Client: Which surface of the SufBD protein does this 78-residue minibinder cover?

Target: MDAEELEEDVRGLYSPDTKAAYASFLRLKAESEEGDSVYRFWDDFAGMMENENSYVRTRGLLLIAANAKWDTDHKLDGVLPQYLEHILDEKPITARQCISALKSIVSARGDLVPEIRQALETADTGRYNANMRPLIEKDIAGVLKMMEGVRGNPLGKDTN

Starting binder: QKKLKKKMTKKQKKKLKKLYKKFKKEYKKKYKLNGSSEDDKASISPENPNFLNEFYDFLQPKSPELLKYFDYIKFLIQ

Predicted starting complex, target first:
Amino acid sequence: MDAEELEEDVRGLYSPDTKAAYASFLRLKAESEEGDSVYRFWDDFAGMMENENSYVRTRGLLLIAANAKWDTDHKLDGVLPQYLEHILDEKPITARQCISALKSIVSARGDLVPEIRQALETADTGRYNANMRPLIEKDIAGVLKMMEGVRGNPLGKDTN
Amino acid sequence: QKKLKKKMTKKQKKKLKKLYKKFKKEYKKKYKLNGSSEDDKASISPENPNFLNEFYDFLQPKSPELLKYFDYIKFLIQ
Repeated sequence: MDAEELEEDVRGLYSPDTKAAYASFLRLKAESEEGDSVYRFWDDFAGMMENENSYVRTRGLLLIAANAKWDTDHKLDGVLPQYLEHILDEKPITARQCISALKSIVSARGDLVPEIRQALETADTGRYNANMRPLIEKDIAGVLKMMEGVRGNPLGKDTN
Repeated sequence: QKKLKKKMTKKQKKKLKKLYKKFKKEYKKKYKLNGSSEDDKASISPENPNFLNEFYDFLQPKSPELLKYFDYIKFLIQ
């Protein structure tokens, strides 16, 4: 996609037409998997994480995570505390998406594992009702388990 | 989590499937989707966070006890 098409899709993330907004999100996510052409919109996605509309907020979180592998400028370091606040997002589905997408961040930025682990281990899921809480806790446990596998293999044998 | 998976009864699975089908019909009507185009199919999917959020909002007041089985909608429909 060229720059104008990408800019149109970034604007489309705010569309009140849920089909159009999701189509824009899918194109941007697919481009993010292929190369770094979407990374230049990082500041847009960072701003979206604080939007009052949870659908916009979720798309921002997911596009930050999808572009973590292209973050040669280490912009993620500056917004990671903001991202991690959404582990306990007021909307349970947004929180679950935020937590699940941490797997992409961990894969791309193993150096951020200590901060991510602390946020996950200290998250007070008691804010969610008893029926939703186990799902959030399962998602957290899944990321914690993944971090043990990724960091434990190479560093556990070679760190002396 | 495996204990909860073992406790999902035939009655609970049937109820979740019925509610999920009802929700999909209402969701299609709300957003004027017919399910035939590729964009419609992508929108009406457990992969879509908007779709998931609206199903959560639908399910929570009607059968909050089924929320712990929320993730099974991918299995029940696929």

Consultant: A mostly helical one. The binder's third helix lies against target Y55, R59 and I93, flanked by contacts with T18, K19 and Y22 and with R96, N131 and K138. These structures and binding effects are model predictions, so experiments might show something different.

Client: In the first round, what's the binding outcome of A to Y at position 42, N to Q at 50 and Y to R at 56?

Consultant: A large predicted reduction, with no reliable pose. Binder Y56 normally rests on target P92, I93 and M132, a nonpolar patch that may suit arginine poorly, though any of the three mutations could be responsible.

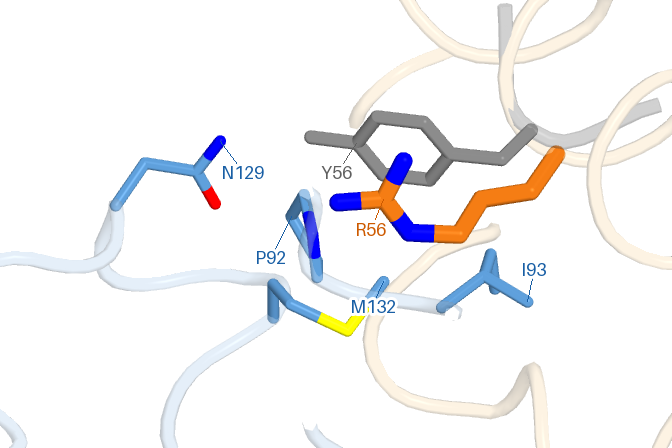
Y to R at 56, overlaid on the earlier pose, with the old side chain gray, the new orange, and target P92, I93 and M132 blue. Throughout, dashed lines are the polar contacts of just the one model drawn; only those that persist from model to model count as bonds in the text.

Client: Would skipping Y to G at position 31, E to Y at 47 and P to T at 49 mean missing a better binder?

Consultant: No, predicted binding declines sharply. Glycine gives up the contact with target T18, Y47 loses the backbone hydrogen bond to target Y22, and T49 keeps target T58 but not Q97. The losses probably add up.

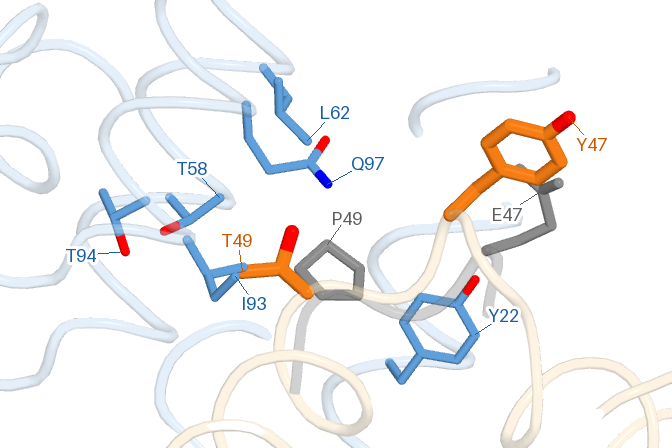
P to T at 49 and E to Y at 47, near target Y22, T58 and Q97.

Client: Is N to Y at position 50, with Y to L at 56 and L to F at 67, a gain-of-binding variant?

Consultant: No, it is predicted to lose heavily. The original residues touch target R59, I93 and N131 respectively, but the variant's placement is too uncertain to say what replaces those contacts.

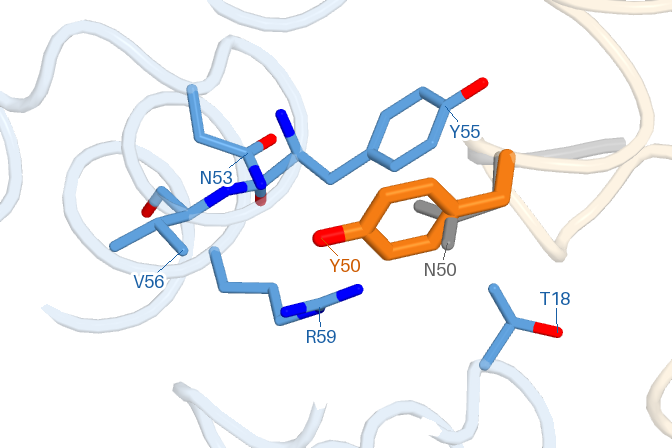
N to Y at 50, overlaid on the earlier pose, near target T18, Y55 and R59.

Client: Would you expect N to E at position 50 to loosen the binder's hold?

Consultant: No, the modelled hold tightens. In the third helix, a hydrogen bond to target R59 becomes a salt bridge, and packing extends from target Y55 to T18. Both charge pairing and added packing plausibly help. This becomes the parent sequence, the base for further mutations.

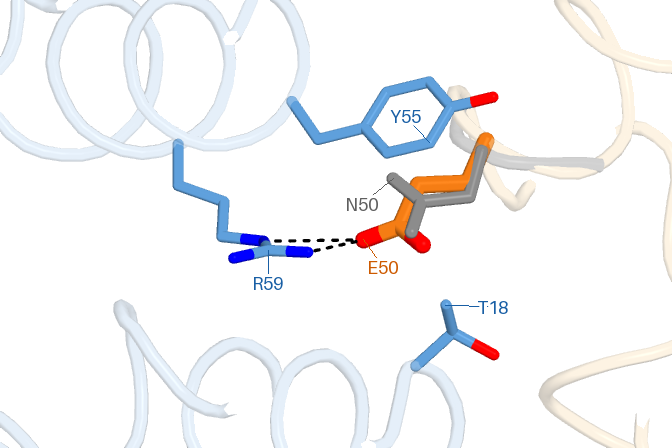
N to E at 50, beside target T18, Y55 and R59.

Client: What's the outcome of E to P at position 50?

Consultant: A reduction in predicted binding. Proline still meets target Y55, but seems to lack the reach for T18 and has no charge to pair with R59.

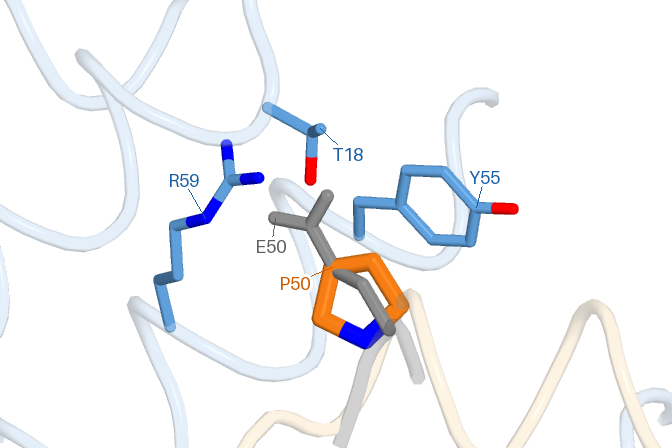
E to P at 50, beside target T18, Y55 and R59.

Client: If I drop P to L at position 49, L to V at 52 and E to Y at 65, do I miss a better binder?

Consultant: No, computed binding falls steeply, and no dependable pose emerges. Binder P49 sits against target T58 and Q97, while the other two only graze the target. Losing the compact proline may matter, but this round doesn't isolate it.

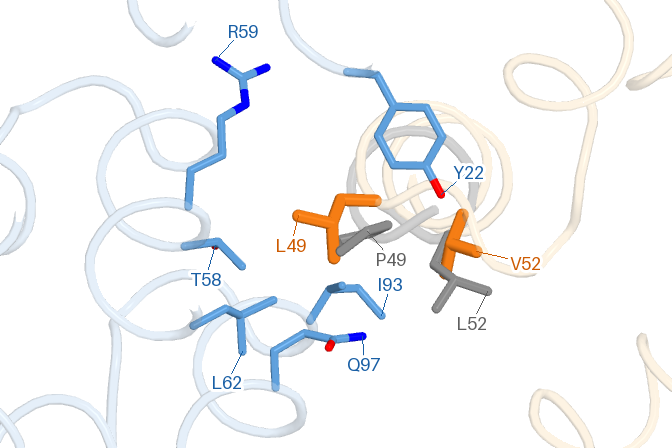
P to L at 49 and L to V at 52, near target T58, I93 and Q97.

Client: Should E to D at position 47 count as a gain of binding?

Consultant: No, it is predicted to be neutral, so the parent sequence stays. This loop residue bonds to target Y22 through the backbone, an interaction the shorter acid preserves.

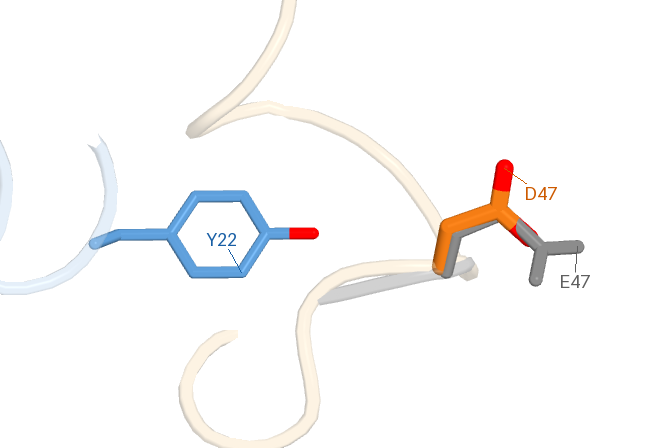
E to D at 47, beside target Y22.

Client: Would E to D at position 50, N to Q at 53 and E to L at 54 loosen the hold?

Consultant: No, the expected hold is about the same. Aspartate keeps the salt bridge to target R59 and adds a hydrogen bond to T18. Binder positions 53 and 54 lose their hydrogen bonds to target Y55, though both lie against it. Gains and losses may cancel, and nothing carries forward.

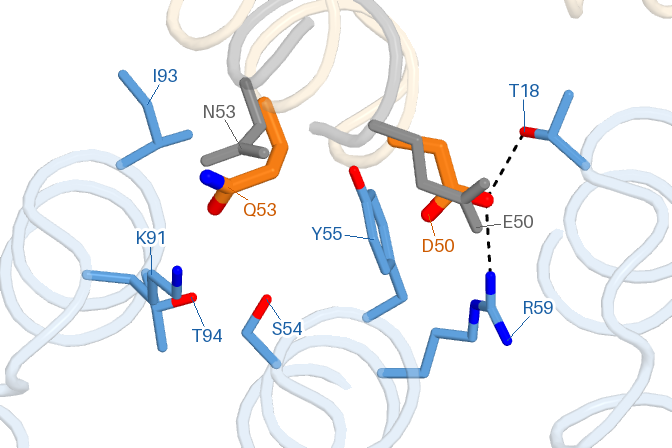
N to Q at 53 and E to D at 50, near target T18, Y55, R59 and I93.

Client: What does L to V at position 52 do to binding on its own?

Consultant: It reduces predicted binding. Leucine only brushes target I93 and Q97, whereas valine settles against I93, so the contacts don't explain the decline. Valine's lower preference for helices is one possibility.

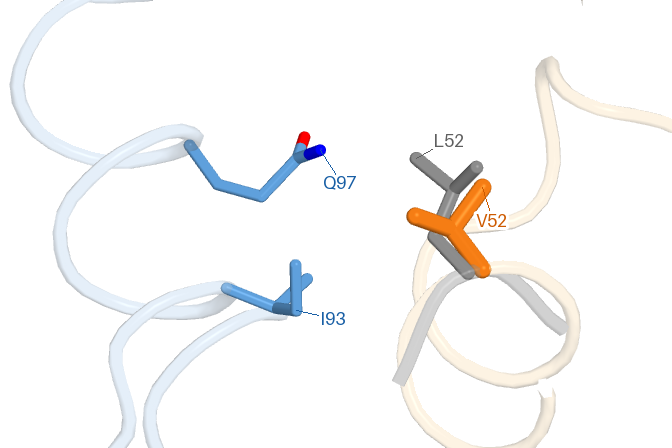
L to V at 52, beside target I93 and Q97.

Client: Would leaving out L to Q at position 4, D to H at 39 and E to S at 50 cost me a better binder?

Consultant: No, modelled binding declines. Position 4 has no lasting target contact, and 39 touches target K19 either way. Serine loses both target T18 and the R59 salt bridge, making it the likeliest cause.

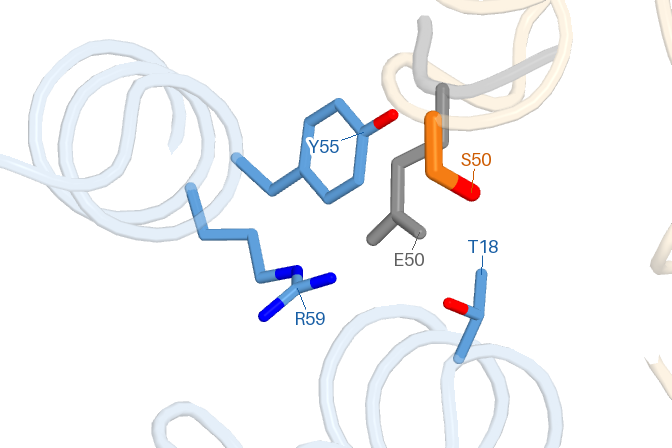
E to S at 50, beside target T18, Y55 and R59.

Client: Do L to I at position 33, A to V at 42 and L to Y at 52 make a gain-of-binding variant?

Consultant: No, the predicted loss is large. Valine adds target L26 and tyrosine leans on target I93, but isoleucine scarcely reaches target K19. Hydrogen bonds from binder E47 and N53 also disappear, suggesting that extra bulk shifts the fit.

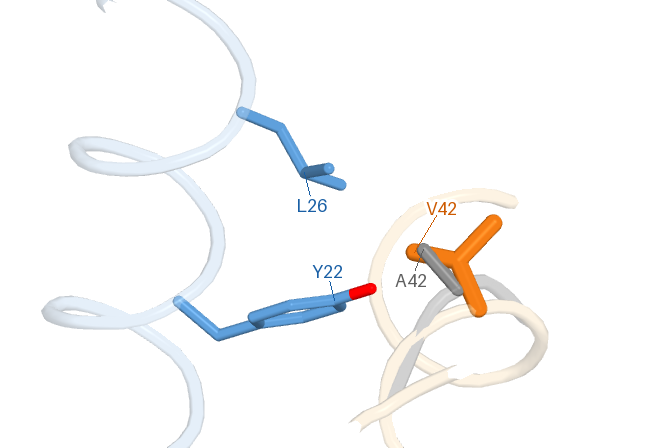
A to V at 42, beside target Y22 and L26.

Client: Would you expect E to Q at position 47, L to V at 52 and P to D at 64 to loosen the hold?

Consultant: No, the computed hold is essentially unchanged, and the parent sequence stays. Glutamine keeps the backbone bond to target Y22, and valine meets target I93. In its loop, binder D64 adds hydrogen bonds to target N129 and N131, perhaps offsetting valine's cost.

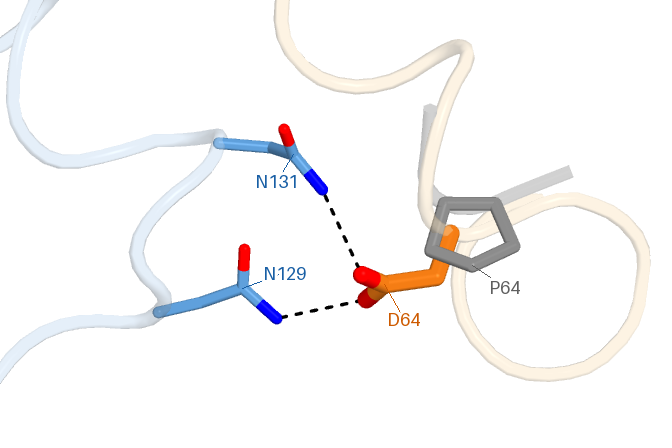
P to D at 64, beside target N129 and N131.

Client: What's the binding outcome of E to Y at position 50 alone?

Consultant: A large predicted reduction. Tyrosine touches target T18, Y22, Y55 and R59, but trades the salt bridge for a hydrogen bond. Binder L33 loses target K19, while binder A42 and E47 lose Y22, so the bulky ring may displace its surroundings.

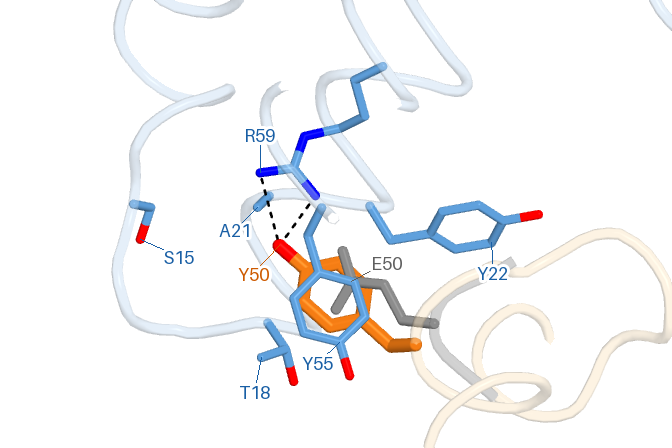
E to Y at 50, among target T18, Y22, Y55 and R59.

Client: Would dropping E to M at position 50, E to D at 65 and F to L at 70 mean missing a better binder?

Consultant: No, it is expected to bind about the same and isn't kept. Methionine loses the salt bridge yet still lies against target T18 and Y55, suggesting that packing by a slender side chain matters alongside charge. Position 65 still skims target N131, and leucine touches target I93 and L135 more lightly than phenylalanine.

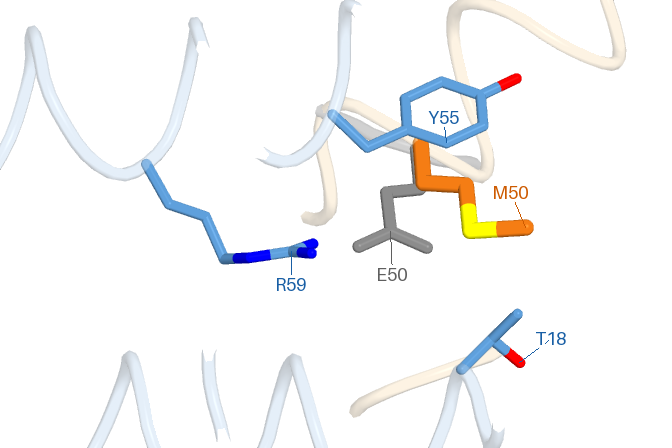
E to M at 50, beside target T18, Y55 and R59.

Client: Is S to F at position 43, with E to D at 50 and N to E at 53, a gain-of-binding variant?

Consultant: Yes, it gains predicted binding and becomes the parent sequence. In the second helix, phenylalanine covers target T18, K19 and Y22, where serine makes little contact. Aspartate retains the bridge to target R59, and binder E53 hydrogen-bonds to target S54 instead of Y55. Binder D39, A42 and E47 lose contacts. The ring's added packing may outweigh that, but no single mutation can take the credit.

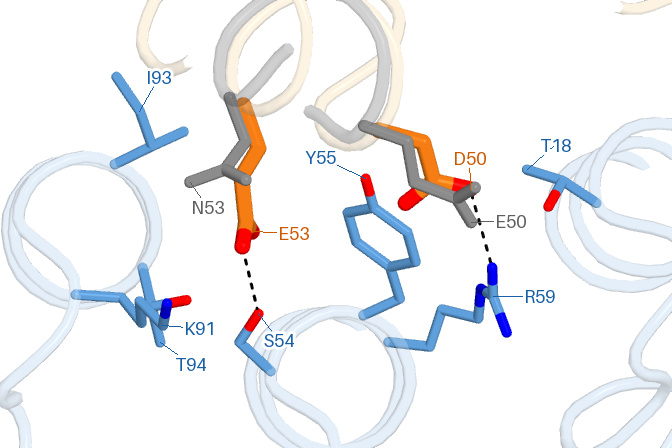
N to E at 53 and E to D at 50, near target S54, Y55, R59 and I93.

Client: Would N to F at position 48, P to N at 64 and F to A at 70 loosen the hold?

Consultant: Yes, the predicted hold loosens greatly. The parent residues contact target Y22, N131 and I93 respectively. Altered loops or lost aromatic packing could be responsible, but there is no trustworthy pose to judge from.

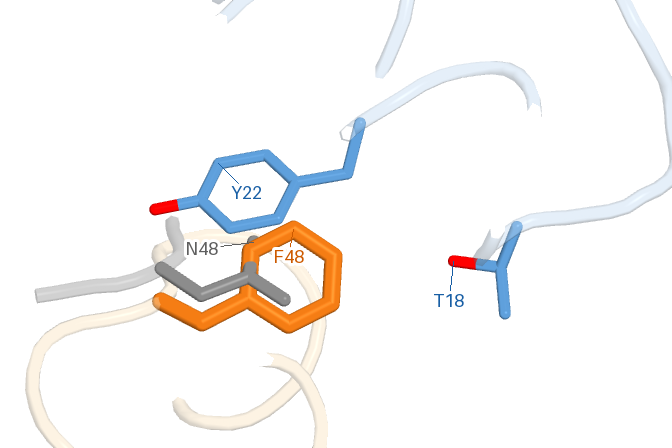
N to F at 48, near target T18 and Y22.

Client: Which design is best overall?

Consultant: The one carrying S to F at position 43, N to D at 50 and N to E at 53. It is predicted to bind far better than the start, with a confidently modelled interface.

Final binder: QKKLKKKMTKKQKKKLKKLYKKFKKEYKKKYKLNGSSEDDKAFISPENPDFLEEFYDFLQPKSPELLKYFDYIKFLIQ

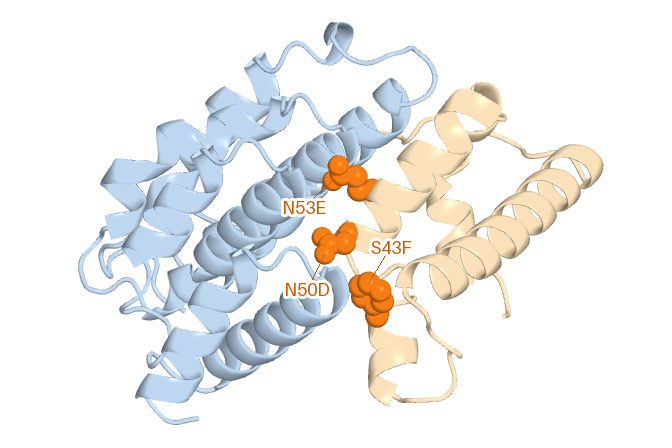
The final complex, with the target pale blue, the binder pale orange and side chains that differ from the start as orange spheres.

Client: So what does this target want from a binder?

Consultant: The predictions favor an acid at binder position 50, pairing with target R59 while packing against T18 and Y55, although methionine is tolerated in one combination. Together with D50, they favor an aromatic ring at 43 over target T18, K19 and Y22, and glutamate at 53 beside target S54.

The favored design also keeps nonpolar P49 against target T58 and Q97, aromatic Y56 and F70 around target I93, and acidic D40 and D71 opposite target K19 and the R96/K138 pair.

The predictions argue against proline, tyrosine and probably serine at 50, and against valine alone at 52. Be wary of added bulk that wins local contacts while dislodging others.